A tryptophan near the start of the chain marks one end of this site, a long helical surface on a syntaxin N-terminal domain-containing protein from Phytophthora. The binder was a 64-residue minibinder with two helices joined by a loop. Every structure described here, like every gain, loss or tie, was a computational estimate rather than a measurement.

Target sequence: MEEHEDADVWDSFEKSVAYLKEVASLYQSAFGTRTETQRDCPPATSKKSVTKAHLDEAHNQAQQALELLASNLLNASMTIVNSIEKQESEADRLKQKVSGIRKTIRDRQTSLDQQAIRQFYASHTVAQ

Starting binder: MKKKKKSKEEKKAKKFIIIADQAEELLDKAKKLKKKPKNKSGRGKLKKIPLKLIKLIKETLKEI

Backbone model:
């Protein structure tokens, strides 16, 4: 259930970035065609007229795209932070387990060393 | 040529196109890092991507 919500949030975020790219296309269309029709084209003058209306529409859509991206980014940021926190929490848990195992090994080594010392002295005492 | 007011909107448009490309690049990095989030360096980089995008949005809103 939460995995599907994460995917939906991420998909919305991706679509917000795609929308931003579409708006960039609108701007490019408004200015990029200038170079293409530069030679001797009467359509360039009529495009100037349409370009101004295009610019107003592009500006409006740019504001909408940025607001949508900001909203979806907030949601996506929460999923990113939650995912990182889960991984850090699991890493900390594993570090704790390893630390405990290292302590157990050290304690057993100390105990075995103490036992070997006792047995050494016990056998040397008896042999006498 | 000398009245830069006419090119002012062109400057805004060029900047928006660059910002859209940067946002796409950050999204692609985030997708890669999300798939391989095991080491600390990758988690750190993934955390920074939302902050970079927020900065990008704030700067763009100032211009628009």
């Amino acid at each position: 259930m939460e995995e599907h919500e994460d995917a939906d949030v991420w998909d919305s975020f991706e679509k917000s970035v795609a929308y931003l790219k579409e708006v960039a296309s609108l701007y490019q269309s408004a200015f990029g065609t200038r170079t293409e029709t530069q030679r001797d084209c009467p359509p360039a003058t009529s495009k100037k007229s349409v370009t101004k209306a295009h610019l107003d529409e592009a500006h409006n859509q740019a504001q909408q795209a940025l607001e949508l991206l900001a909203s979806n980014l907030l949601n996506a940021s929460m999923t990113i932070v939650n995912s990182i926190e889960k991984q850090e929490s699991e890493a900390d848990r594993l570090k704790q387990k390893v630390s405990g195992i290292r302590k157990t090994i050290r304690d057993r080594q100390t105990s075995l060393d103490q036992q070997a010392i006792r047995q050494f002295y016990a056998s040397h005492t008896v042999a006498q | 040529m000398k009245k830069k007011k006419k090119s002012k909107e062109e400057k805004k448009a060029k900047k928006f196109i660059i910002i859209a490309d940067q946002a796409e690049e950050l999204l692609d990095k985030a997708k890669k890092l999300k798939k391989k989030p095991k080491n600390k360096s990758g988690r750190g980089k993934l955390k920074k991507i939302p902050l970079k995008l927020i900065k990008l949005i704030k700067e763009t809103l100032k211009e628009i």

The first step was K34Q, at a binder lysine that rested against that tryptophan, target W10. The likely effect was weaker predicted binding than in the starting design, which remained the working design. The glutamine hydrogen-bonded to target S83 instead, and the binder shifted, parting from target V17 and Q28. The new bond apparently did not repay those losses.

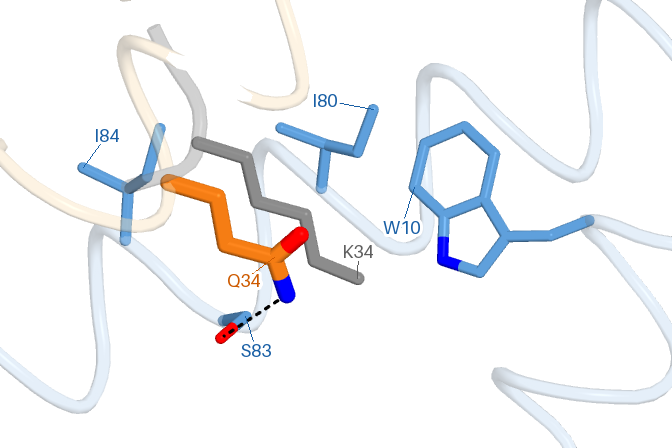
K34Q near target W10 and S83, with the old binder laid onto the new pose, the old side chain gray, the new one orange and target residues blue. Dashes in these pictures mark polar contacts in a single prediction; the discussion ignores those that don't recur across predictions.

Next, K12Q, F16M and L53E were examined together. Binder K12 grazed target H59, F16 lay among target L20, V23, A24, Y27, A62 and L66, and L53 touched target F13 and L73. Predicted binding was diminished, and the set was dropped. No reliable pose emerged. Placing a charge against nonpolar side chains at position 53 was one plausible cause.

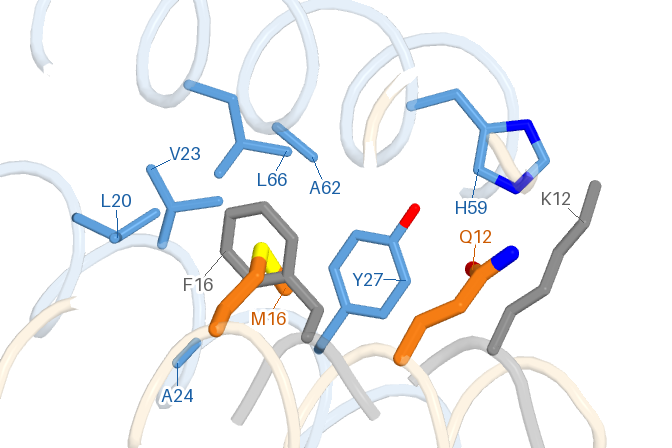
F16M and K12Q with target L20, Y27, H59 and L66.

The binder was then changed by A20I, at an alanine facing target L20 and K21. What followed was a predicted enhancement, and this became the working design. Isoleucine kept the same partners, probably covering more of the leucine and the lysine's hydrocarbon stem. Nearby, binder E9 and K12 reached target Y27, while A13 drew away from it.

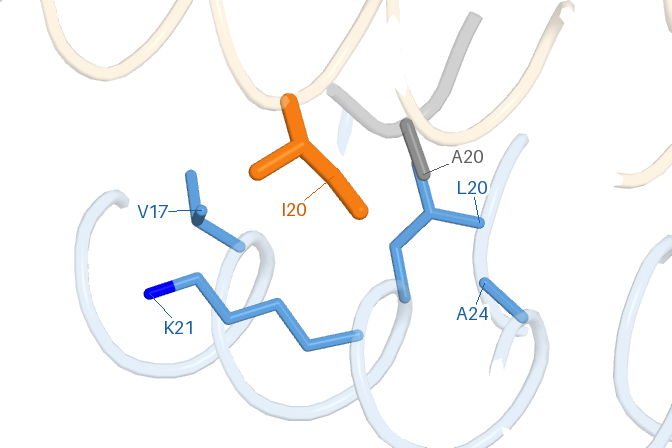
A20I beside target L20 and K21.

E9D, L26S and A30M came next. Binder E9 had lain against target Y27, F31 and L55, L26 against I80, and A30 against W10 and I80. The combination yielded a far looser binder in the model and was discarded. Methionine reached target W10, F13, L73 and S77, but neither aspartate nor serine held a steady contact, and backbone hydrogen bonds to target Q87 disappeared. The shorter side chains may have fallen out of reach, or methionine may have crowded the interface.

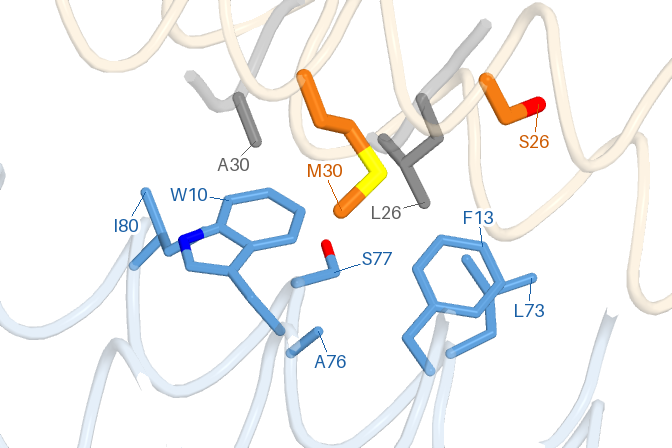
A30M and L26S with target W10, F13, L73, S77 and I80.

K34Q was tried on the working design, where the lysine only brushed target D6 and W10. The computed call was that binding went down, so lysine stayed. Glutamine skimmed W10, while binder K38 lost its backbone bond to target Q87 and L46 left target I80. The cost seemed to lie in these more distant changes.

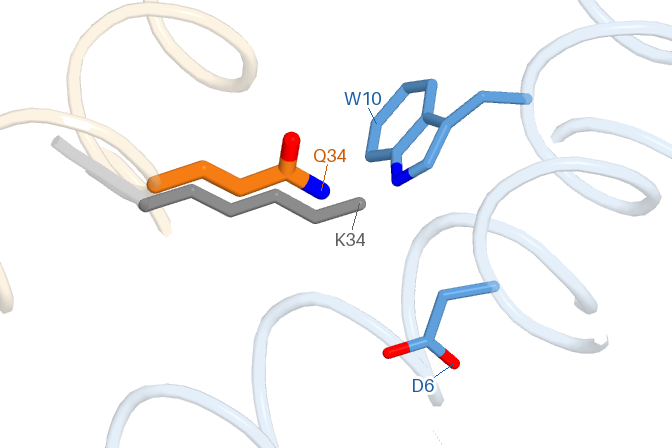
K34Q near target D6 and W10.

The following step combined F16L, K34Q and K38A. Binder F16 touched target L20, V23, A24, Y27 and A62, K34 brushed D6 and W10, and the backbone of K38 bonded to Q87. The likely effect was stronger predicted binding, and all three were carried forward. Leucine settled against target A24, Y27 and L66, the other two made only glancing contact, and binder L26 gained target F13. Since K34Q alone had fared worse, the benefit presumably came from its companions or from the combination.

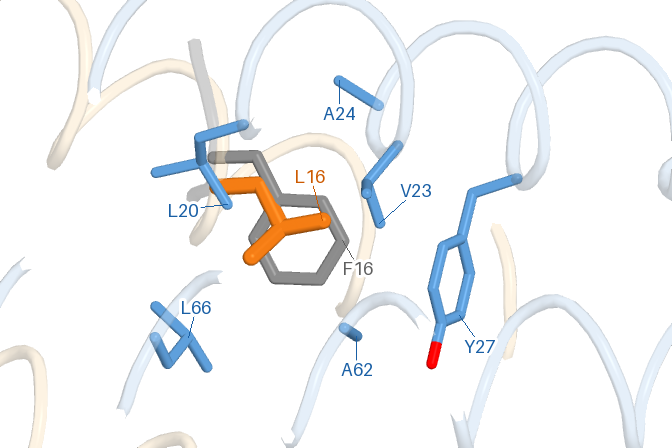
F16L among target L20, A24, Y27 and L66.

E10L, E24L and L46V were examined next. Binder E10 had no steady partner, E24 formed a salt bridge with target K21, and L46 lay on target I80 and I84. Modelled binding was greatly diminished, and none was kept. The complex had no dependable pose. Removing a charge pair while shortening a nonpolar contact could account for that.

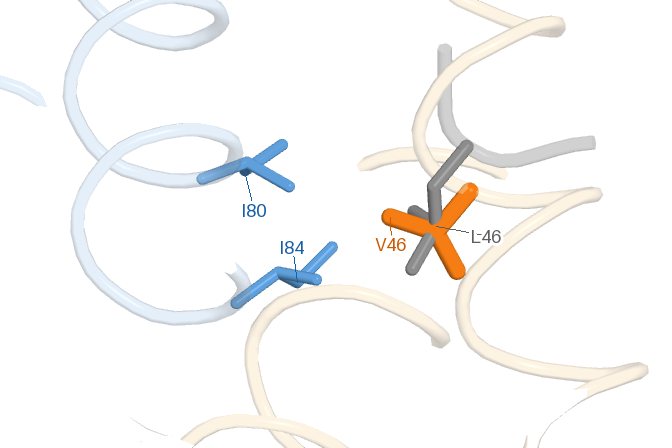
L46V beside target I80 and I84.

The binder was changed by E24S, L53K and I64W, at residues that met target K21, L73, and H59 with A62, respectively. A severe predicted impairment followed, leaving the working design as it was. The variant could not be placed with confidence. It had lost the glutamate opposite K21, put a charge against a leucine and added bulk at the chain's end, and any of these might have mattered.

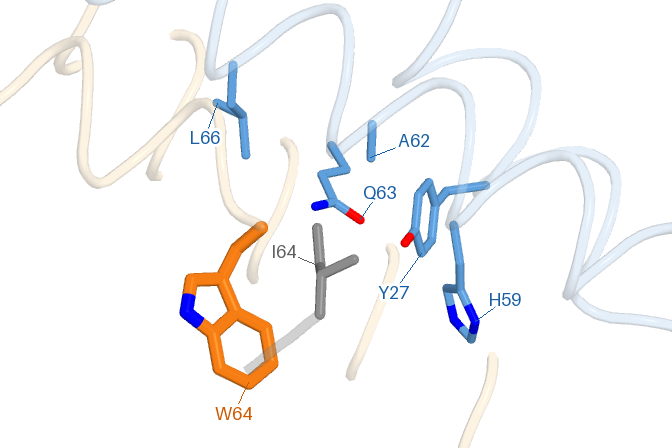
I64W near target H59 and A62, with the variant laid onto the earlier design's pose.

Then came A13L, I17Y and A30G. Binder A13 lightly touched target Y27 and Q28, I17 grazed Q28, and A30 rested on W10. Together they yielded a tighter predicted binder, the new working design. Leucine packed against target A24, Y27 and Q28, and tyrosine covered A24 and hydrogen-bonded to Q28. Glycine hardly met W10, but binder K31 now lay on that ring and paired with target E14. Filling the loose region around Q28 probably helped, though no substitution was tested alone.

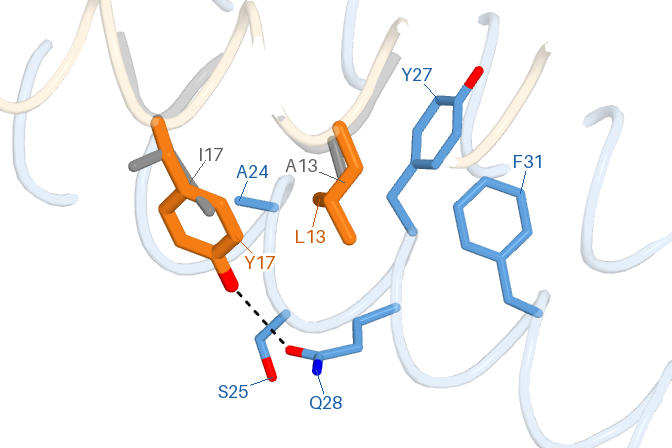
A13L and I17Y with target A24, Y27 and Q28.

In K4T, L27A and R43K, binder K4 had no stable contact, L27 touched target F13 and E14, and R43 touched I84. The computed call was flat, and the set was not adopted. Threonine stayed free, lysine kept I84, and alanine met W10 as well as F13 and E14. Position 27 evidently sat close enough for a methyl group to reach the target.

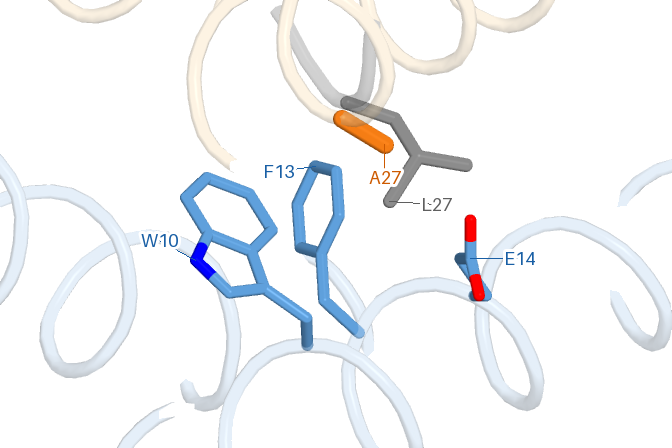
L27A with target W10, F13 and E14.

Y17R, L33M and Q34K followed. Binder Y17 met target A24 and Q28, L33 lay on I80 and S83, and Q34 by now touched D6 and W10 and hydrogen-bonded to S83. The likely effect was weaker modelled binding, so the working design stood. Methionine preserved its contacts, but arginine kept only the Q28 bond and lysine found no steady partner. Lost packing on target A24 and W10 may explain the decline.

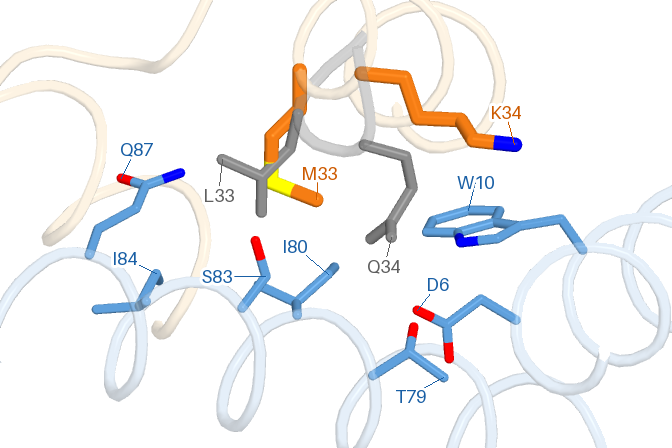
L33M and Q34K with target D6, W10, I80 and S83.

E9G, G30A and L46A were examined together. Binder E9 hydrogen-bonded to target Y27 and H59 and lay on F31 and L55, G30 skimmed W10, and L46 touched I80. Predicted binding was sharply diminished, and the variant was set aside. Alanine 30 gained packing on W10 and I80, but glycine 9 and alanine 46 scarcely reached the target, and binder L33 slipped off I80. Trimming two contact side chains probably outweighed the added methyl.

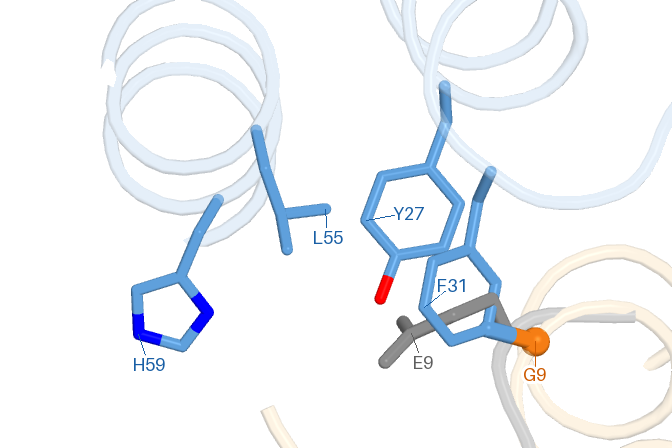
E9G near target Y27, F31, L55 and H59.

The binder was next changed by E9T, K31R and I64T. E9 held the contacts just described, K31 met target W10 and E14, and I64 touched H59. No net effect was predicted, and the changes were not retained. Threonine 9 packed on target Y27 and F31 without the hydrogen bonds, and threonine 64 only grazed H59. Arginine kept both partners and added a salt bridge to target D11, perhaps offsetting those losses.

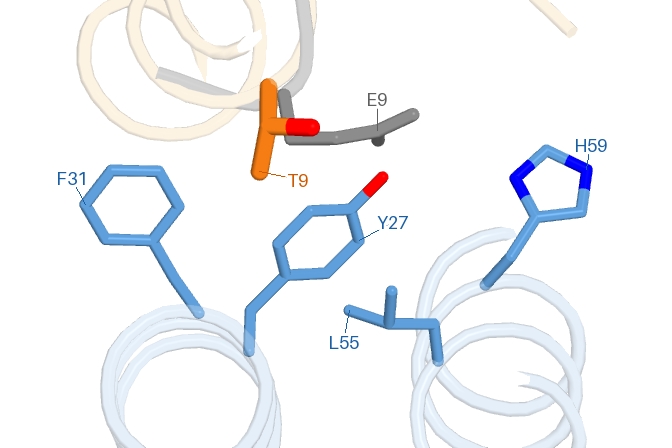
E9T near target Y27, F31, L55 and H59.

L27K, A38S and R43K altered a leucine on target F13 and E14, an alanine whose backbone bonded to Q87, and an arginine on I84. They yielded a looser binder in the prediction and were left behind. All those contacts survived and others appeared, including lysine 27 on target W10, so the contacts did not explain the result. Burying a charge beside aromatic rings was a possible cost.

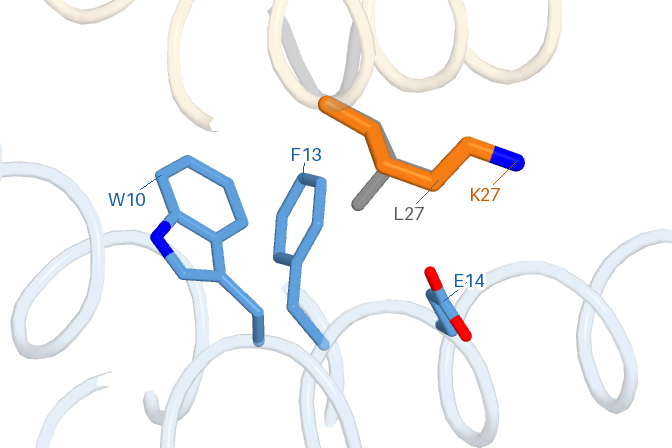
L27K with target W10, F13 and E14.

Another step joined L13Y, E24R and L26R. Binder L13 touched target A24, Y27 and Q28, E24 paired with K21, and L26 lay on F13 and I80. The computed call was steeply down, and the working design held. The pose moved: tyrosine traded A24 for target F31, arginine 24 paired with E14, and arginine 26 hydrogen-bonded to S77. New polar bonds apparently could not replace the K21 pairing and the nonpolar packing.

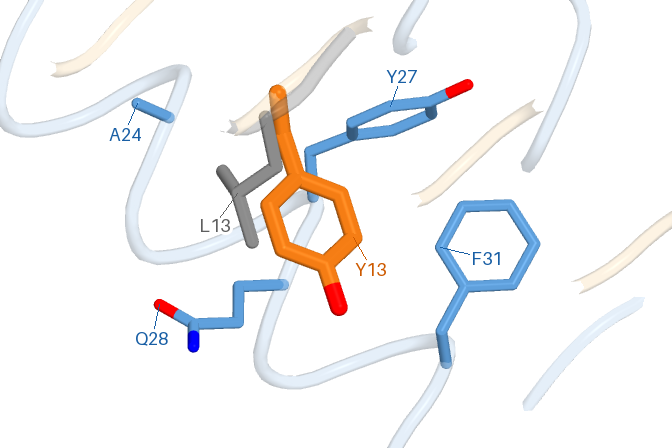
L13Y with target A24, Y27, Q28 and F31.

A23I, L27I and K31F changed neighboring turns of the first helix, where A23 met target F13, L27 met F13 and E14, and K31 met W10 and E14. The likely effect was much weaker predicted binding, and they were rejected. No trustworthy pose was found. Branched side chains may have crowded F13, and phenylalanine could not supply the salt bridge to E14.

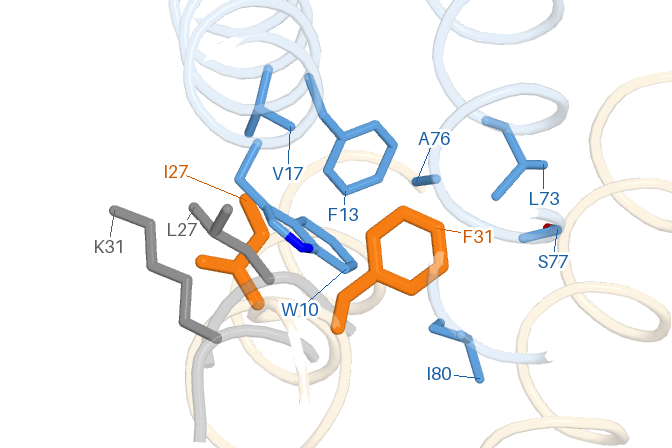
K31F and L27I near target W10 and F13, with the variant laid onto the earlier design's pose.

L27M, L33S and L53F were examined together. The three binder leucines touched target F13 and E14, I80 and S83, and L73, respectively. Modelled binding was heavily diminished, and none was adopted. Methionine added target W10 and V17, and phenylalanine stayed on L73, but serine made only a backbone bond to Q87. Binder L26 and L46 also left I80, suggesting that uncovering this isoleucine was costly.

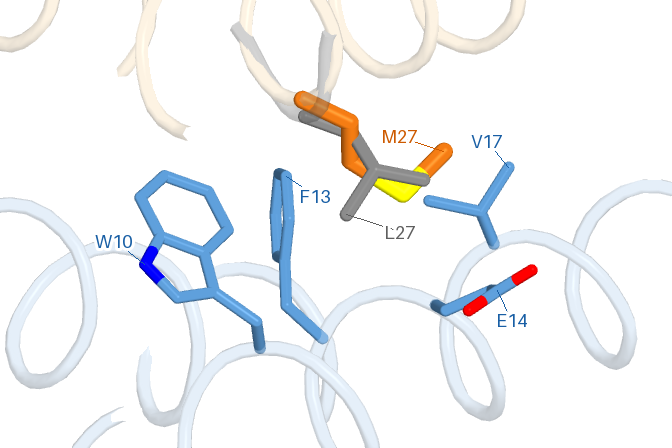
L27M with target W10, F13, E14 and V17.

The best design overall was the one reached at the ninth step, carrying A13L, F16L, I17Y, A20I, A30G, K34Q and K38A. It had a confidently modelled interface and was predicted to bind far better than the start.

Final binder: MKKKKKSKEEKKLKKLYIIIDQAEELLDKGKKLQKKPANKSGRGKLKKIPLKLIKLIKETLKEI

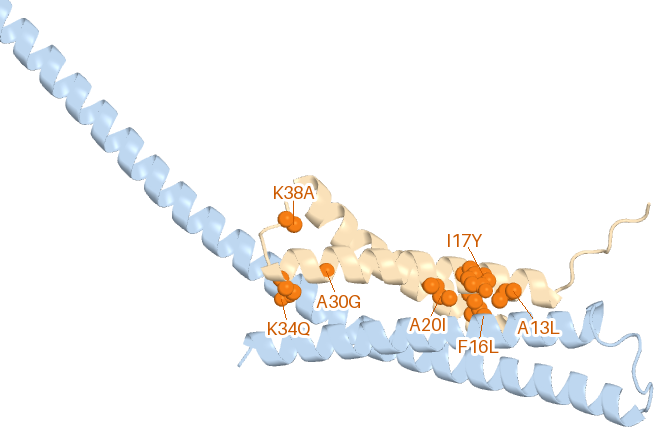
The whole final complex, with the target pale blue, the binder pale orange and side chains that differ from the start as orange spheres.

The predictions favored a continuous nonpolar face with charged partners at its edge. On the first helix, that meant leucines at binder positions 13 and 16 against target A24 and Y27, tyrosine at 17 bonding to Q28, and isoleucine at 20 over L20 and K21, the only gain traced to a single substitution. Leucines at 26, 33 and 46 covered target I80, while aliphatic residues at 53, 54, 57 and 61 lined the stretch from target L66 to L73. The favored polar partners were glutamate at 24 for target K21, lysine or arginine at 31 for W10 and E14, and glutamate at 9 for Y27 and H59, although threonine was tolerated there alongside other changes.

The predictions disfavored variants that shortened the side chains around target I80, put charges at binder positions 26, 27 or 53, removed the glutamate at 24, or added bulk at 23 or 30 near the target's aromatic rings. Because these substitutions came in groups, each warning remained an inference.